Side-chain variants of a minibinder against an MTTase N-terminal domain

The target is the MTTase N-terminal domain of tRNA-2-methylthio-N(6)-dimethylallyladenosine synthase from Chloroflexus aurantiacus.

Target sequence: RRYYVWTVGCQMNISDSERLEAALQGVGYSPATRPEDASFIVLNSCSVRASAEERILGKLGELVRVKRQHPDTRIVLWGCMVGPNNRSIFADQLPMVDHFVSPSAVDEVVALAPNPIY

Starting minibinder, 70 residues: SEEYDKYIDLAELDALFAGDPAARARVRVLARHLRARGLGMGDSAEEIKRIVRLYMHVFKEWVDFMKERQ

Predicted structure:
Amino acid sequence: RRYYVWTVGCQMNISDSERLEAALQGVGYSPATRPEDASFIVLNSCSVRASAEERILGKLGELVRVKRQHPDTRIVLWGCMVGPNNRSIFADQLPMVDHFVSPSAVDEVVALAPNPIY
Amino acid sequence: SEEYDKYIDLAELDALFAGDPAARARVRVLARHLRARGLGMGDSAEEIKRIVRLYMHVFKEWVDFMKERQ
Repeated sequence: RRYYVWTVGCQMNISDSERLEAALQGVGYSPATRPEDASFIVLNSCSVRASAEERILGKLGELVRVKRQHPDTRIVLWGCMVGPNNRSIFADQLPMVDHFVSPSAVDEVVALAPNPIY
Repeated sequence: SEEYDKYIDLAELDALFAGDPAARARVRVLARHLRARGLGMGDSAEEIKRIVRLYMHVFKEWVDFMKERQ
């Protein structure tokens, strides 16, 4: 019932993350300060530059270890790294990522969160 | 061919994925995409190679995890 949102990018990308967090709290999720304490993890990046890709890949290495401890934890990669020409390739090549969402599709990300236990 | 080797350390790839040609093929596919995106953004060869190496190691950790579950 906890989420973890990690954001790499510009102010529009940060604004999208704030909208996502507000929506997740609205459906009963609480924020986690560490990814190992979350059941729903979202990596939000608006850049395709090497520095942003490097940060995302480094974070995914950490999240593989989180999934070893909590295999049901969901990982979403959201943002500019995800485009129509590379979504299926990322799905094959980043198997630790459960869902890939296009930039600014906040409602699609919220819909992927498991129903919270009331 | 030889230009691909500039961005991918084949000796390291072979060592990491010894005996797992499916994993090696998957690494090469994404490495190709990472290279193309980096070149289009004007990234240096060193930056692209560093990203490809990081990907190889992250993917290796995942493959090892999945093998432990077998």

The site spans the target's helical stretch from A50 to R68, a second segment from I89 to M96, and adjoining loops. Its middle is largely nonpolar (L57, L60, V64, L94, P95, M96), with acidic E53 and E54 toward one end and basic R65, K67 and R68 toward the other. The binder faces it with helices 2 and 3.

All structures and outcomes described here are computed predictions, untested by experiment. Each variant is made from, and compared with, the best design so far, called the parent sequence.

1. For E61R, the prediction is that binding is sharply down. In the parent sequence, E61 on binder helix 3 forms a salt bridge with target R65. The variant cannot be placed reliably on the target, so its contacts are unknown, but the reversal probably turns an attraction into a repulsion between arginines. E61 is retained.

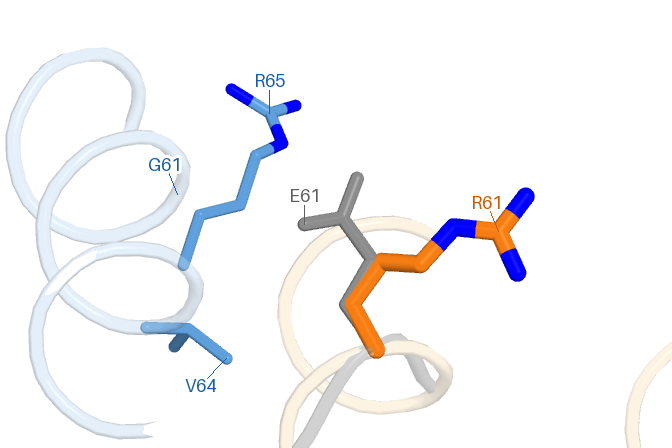
E61R laid onto the parent sequence's pose near target G61, V64 and R65, with the old side chain gray, the new one orange and target residues blue. The close-ups each come from a single predicted structure, whose polar contacts are dashed; only those that persist from model to model count as bonds in the text.

2. Where F65Y is made, predicted affinity is essentially preserved. Both rings, borne on binder helix 3, lie against target K67 and R68, whose long side chains offer nonpolar surface beneath their charged tips. The added hydroxyl appears to contribute little, and the parent sequence stands.

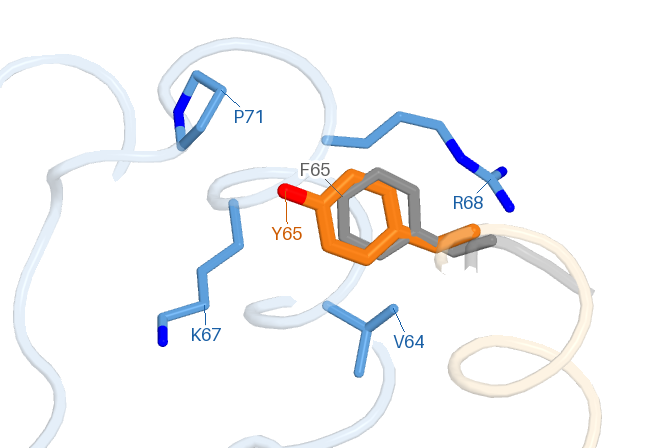
F65Y beside target V64, K67, R68 and P71.

3. For L30G, the computed verdict on binding is strongly favorable. Leucine on binder helix 2 rests against target F90 and Q93, whereas glycine only grazes Q93. Reduced contact does not itself explain a gain, and glycine usually destabilizes helices. One possibility is that leucine crowds this surface and its removal lets the helix settle. L30G is carried forward.

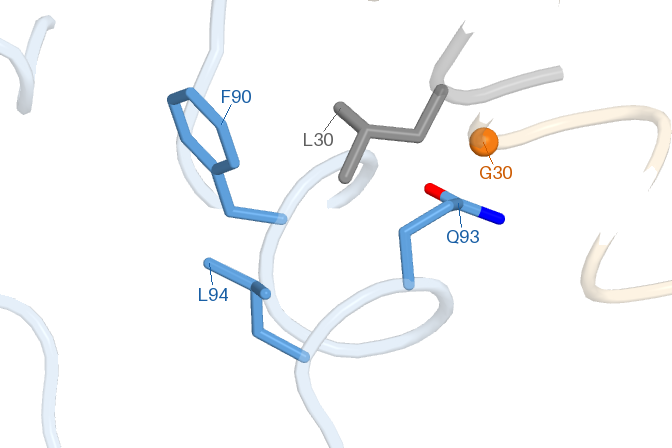
L30G beside target F90, Q93 and L94.

4. The binder is altered by E68F, and its modelled grip on the target loosens. E68, near the end of binder helix 3, forms a salt bridge with target R68, while phenylalanine finds no lasting partner. This edge of the site seems to reward complementary charge over nonpolar bulk. The edit is dropped.

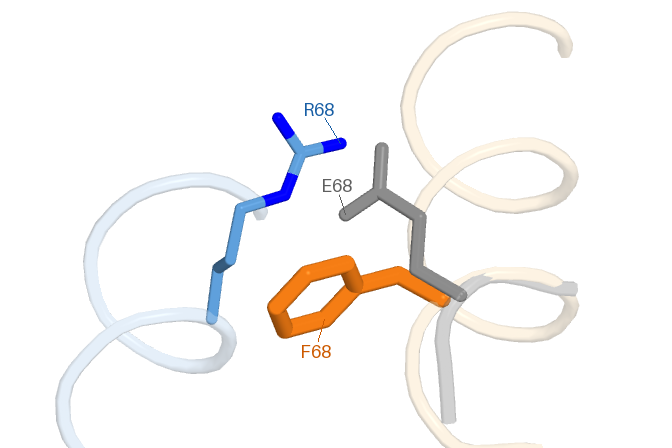
E68F beside target R68.

5. V58M: a much worse binder, by prediction. Valine on binder helix 3 sits against target L60 and G61. Methionine keeps these neighbors and also reaches target L57, L94 and M96, but binder L54 loses target L57 and binder W62 loses target K67. The longer side chain may disturb the close approach of helices that a target glycine permits. V58 stays.

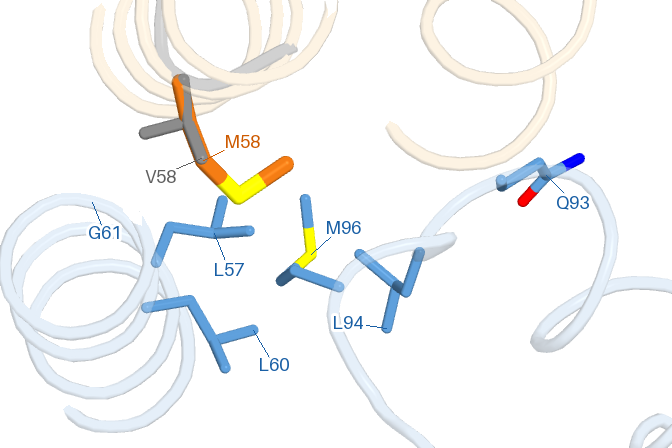
V58M among target L57, L60, G61, Q93, L94 and M96.

6. For V29R with G38L, both on binder helix 2, the call is that predicted binding is up. Position 29 trades packing against target Q93 for a salt bridge with target D92. L38 covers target A50 and E53, where glycine has no stable contact. Binder R26 gains a salt bridge with target D92, a hydrogen bond to the A91 backbone and contact with P95. Binder D43 no longer lies near the like charge of target E53, although binder E47 and R50 lose some packing. Either edit could be responsible, and both enter the parent sequence.

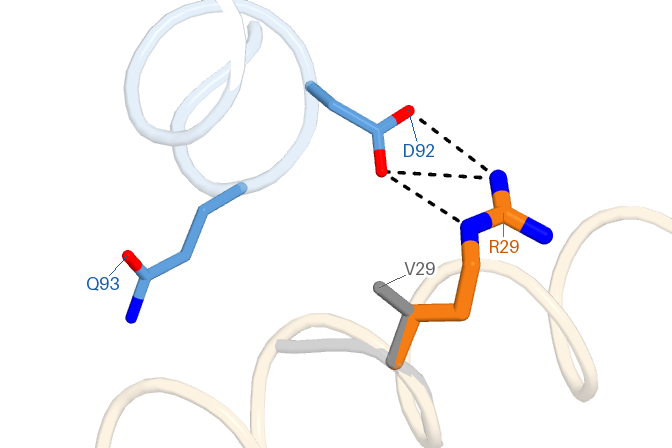
V29R beside target D92 and Q93.

7. Where F59R is made, computed affinity holds roughly level. Arginine on binder helix 3 keeps the ring's contact with target P95 and adds a hydrogen bond to the target Q93 backbone, while binder E47 regains target A50. However, binder R26 loses its hydrogen bonds to the backbone of target A91 and D92, along with its packing on the latter. Gains and losses may cancel, and F59 is kept.

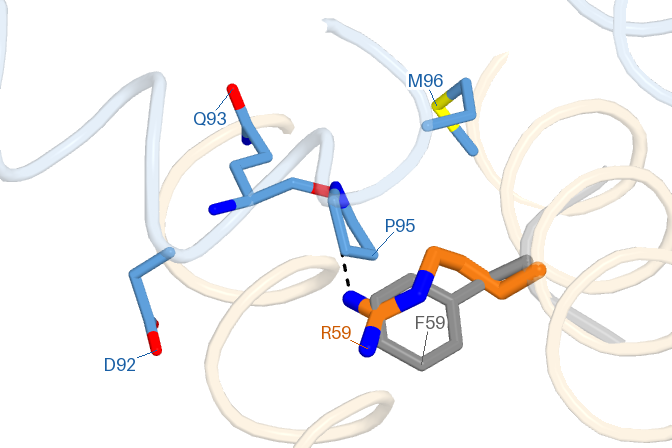
F59R beside target D92, Q93, P95 and M96.

8. For W62Y, the predicted binding verdict is neutral. Tryptophan on binder helix 3 spans target V64, K67, P95 and M96. Tyrosine gives up K67, keeps the rest and hydrogen bonds to the P95 backbone, which perhaps compensates for its smaller ring. The parent sequence keeps W62.

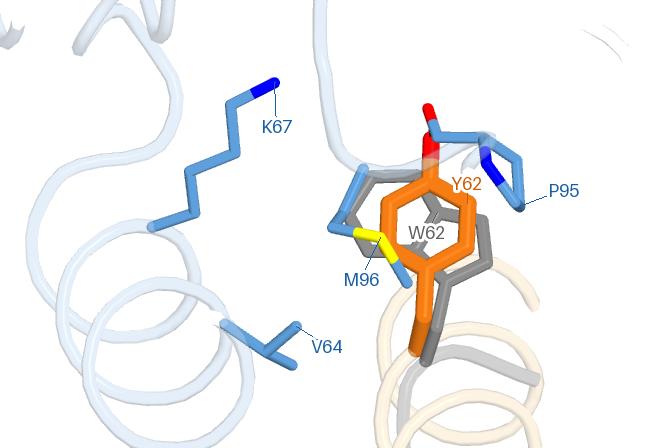
W62Y among target V64, K67, P95 and M96.

9. The binder is altered by R35A and F59Y, and its expected grip stays much as it was. Position 35 on binder helix 2 does not consistently touch the target as either residue. On helix 3, tyrosine meets target P95 as phenylalanine does, though binder R26 loses its own contact with that proline. The pair is tolerated but not adopted.

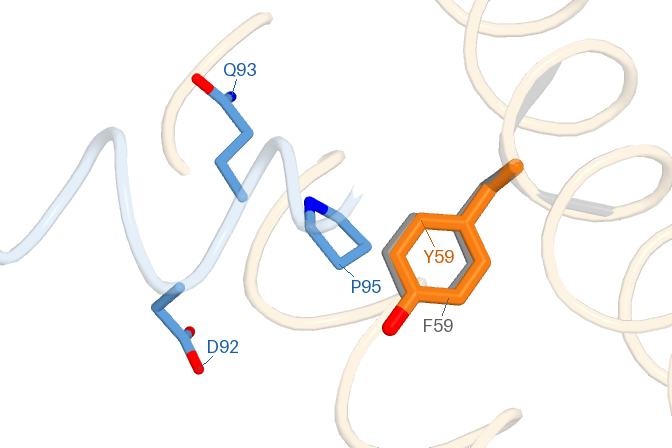
F59Y beside target D92, Q93 and P95.

10. L54N with Y55Q: a far weaker binder in the model. On binder helix 3, N54 keeps target L57 but loses target E54. Q55 still touches target L57 and L94 but lacks tyrosine's packing against Q93 and its hydrogen bond to that residue's backbone. Elsewhere, binder R26 and L38 lose contacts, while binder L34 reaches target E53 and binder D43 pairs with target R49. Polar amides probably suit this leucine patch poorly, though the two effects cannot be separated. Neither edit is kept.

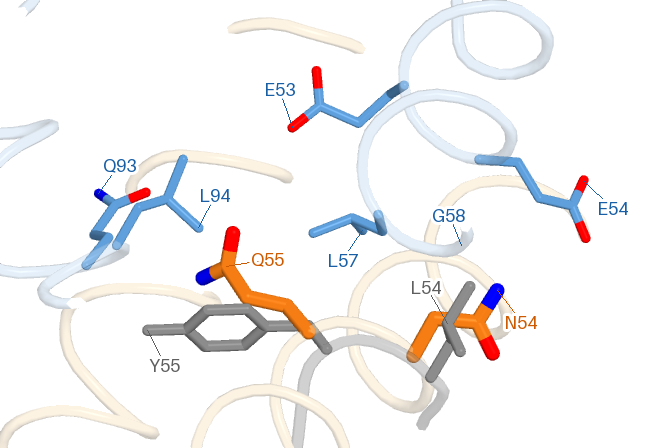
L54N and Y55Q among target E53, E54, L57, G58, Q93 and L94.

11. The call for V58N is that modelled binding is steeply down. Valine's packing against target L60 and G61 gives way to a hydrogen bond with the target L57 backbone. Binder E61 adds packing against target R65, but binder R26 loses target A91 and P95. The new bond probably fails to repay the cost of burying an amide. Taken with V58M, this suggests a position that needs to be both compact and nonpolar, and valine remains.

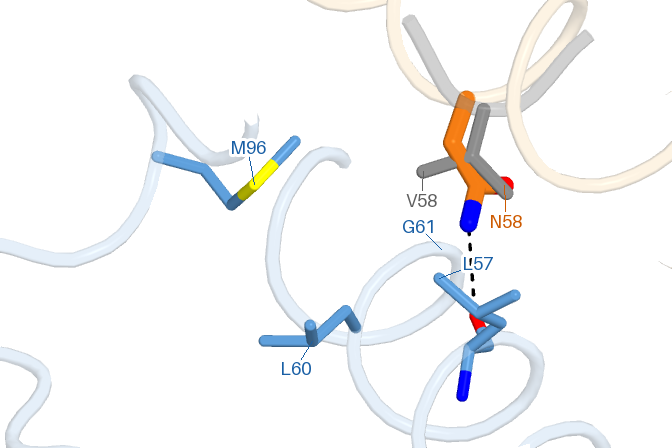
V58N among target L57, L60, G61 and M96.

12. Where F65Y is made again, now in the updated parent sequence, predicted affinity is about the same. The ring still lies along target K67 and R68, and this time tyrosine also hydrogen bonds to the K67 backbone. A bond at the rim may be worth little because water can satisfy the same groups. F65 is retained.

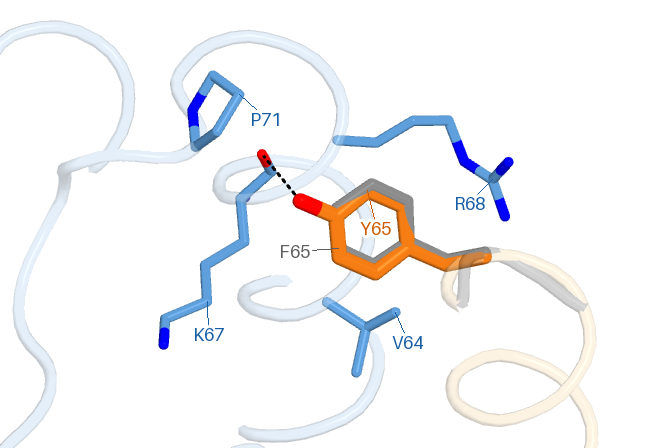
F65Y with target V64, K67, R68 and P71.

13. For D43A, the computed binding verdict is favorable. Aspartate, in the loop between binder helices 2 and 3, rests against target A50, which alanine only brushes. The contacts offer no clear explanation. Removing a carboxylate from beside a nonpolar residue, at the acidic end of the site, may ease a desolvation or electrostatic cost. D43A joins the parent sequence.

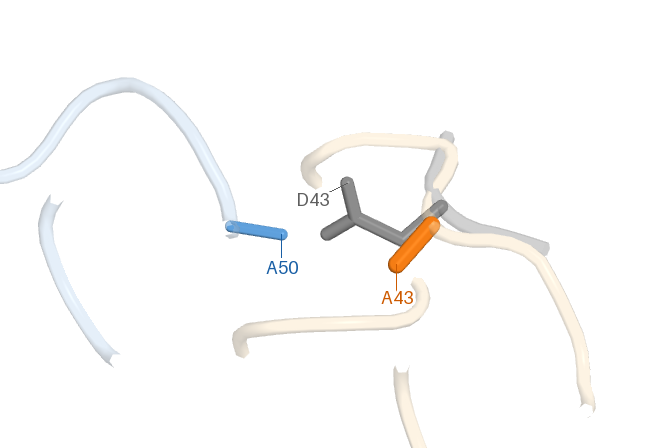
D43A beside target A50.

14. The binder is altered by M41E and I51W, and its predicted grip is greatly loosened. M41 on binder helix 2 lies across target S47, V48, R49 and E53. Glutamate keeps V48 and R49 and hydrogen bonds to the target A50 backbone, but brings its negative charge close to E53. On binder helix 3, W51 touches target A50 and E54 as isoleucine does, while binder R50 loses its salt bridge with E54. Repulsion, added bulk or both may be at fault, and the pair is discarded.

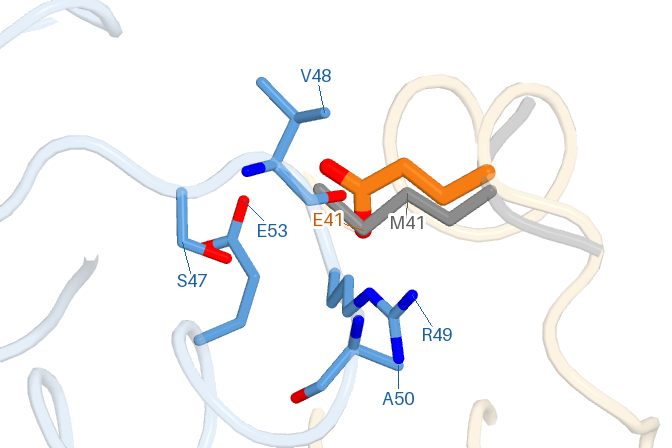
M41E among target S47, V48, R49, A50 and E53.

15. E68D: no appreciable change in expected binding. The shorter acid still forms the salt bridge with target R68. Set beside E68F, this suggests that charge matters more than exact reach at this binder position. The parent sequence keeps glutamate.

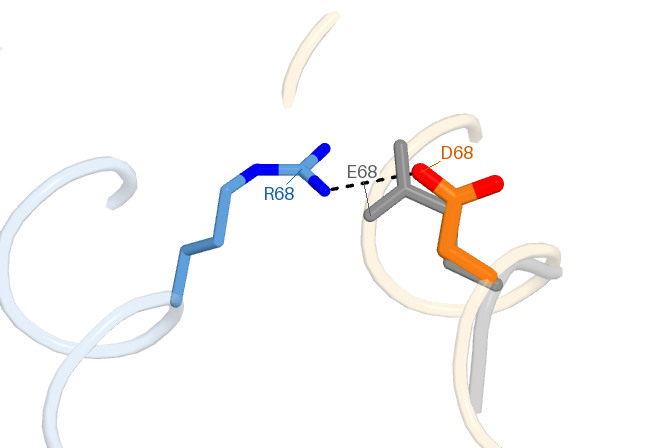
E68D beside target R68.

16. For I51R with F65W, the prediction is that binding is far down. Binder R51 keeps isoleucine's contacts with target A50 and E54, adding a hydrogen bond to the backbone of the former and a salt bridge with the latter. Binder W65 extends the ring's contacts from target K67 and R68 to P71. Binder L34 gains target E53, but binder M41 loses it, and binder W62 loses target K67. The larger side chains may unsettle their neighbors, though neither edit is tested alone. Both are dropped.

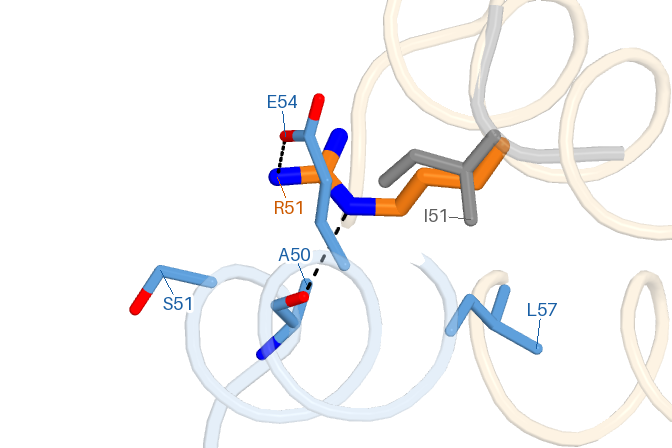
I51R among target A50, S51, E54 and L57.

The best design overall is variant 13, which carries V29R, L30G, G38L and D43A. It is predicted to bind far better than the starting sequence, and its interface is modelled with confidence.

Final sequence: SEEYDKYIDLAELDALFAGDPAARARVRRGARHLRARLLGMGASAEEIKRIVRLYMHVFKEWVDFMKERQ

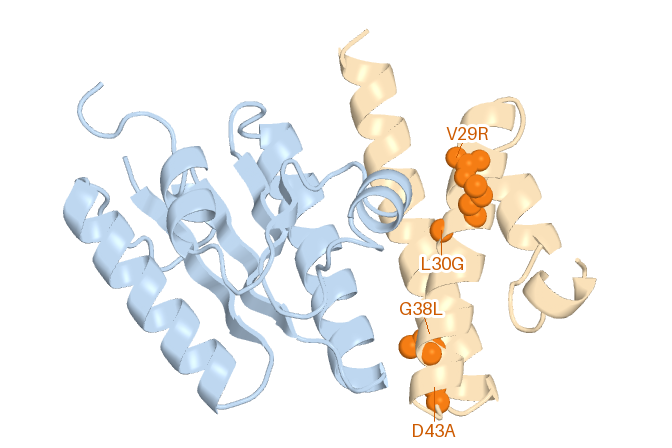
The final complex, with the target pale blue, the binder pale orange and side chains that differ from the start as orange spheres.

Against this target, the predictions favor a nonpolar center on binder helix 3. A compact valine at position 58 fits against target L60 and G61, with binder L54 and Y55 jointly covering the patch around target L57 and L94. The aromatic positions beyond are more forgiving: binder 59, 62 and 65 accept tyrosine, and 59 also accepts arginine, without clear gain. The basic end of the site favors acids, with binder E61 opposite target R65 and either acid at binder 68 opposite target R68.

On binder helix 2 and the following loop, the predictions favor small residues at 30 and 43, and in the final model the G30 backbone hydrogen bonds to target Q93. They also favor R29 and L38 as a pair, facing target D92 and the surface at A50 and E53 respectively. Binder R26, R37 and R50 pair with target acids too, although no variant tests them.

The predictions argue against reversing the charge at binder 61, replacing the acid at 68 with a nonpolar ring, lengthening residue 58 or making it polar, and placing amides at both 54 and 55. An acid at 41 and large residues at 51 are also suspect, on the evidence of paired edits only. Added contacts at an edited position are a poor guide to predicted affinity, since they often come with losses elsewhere in the interface.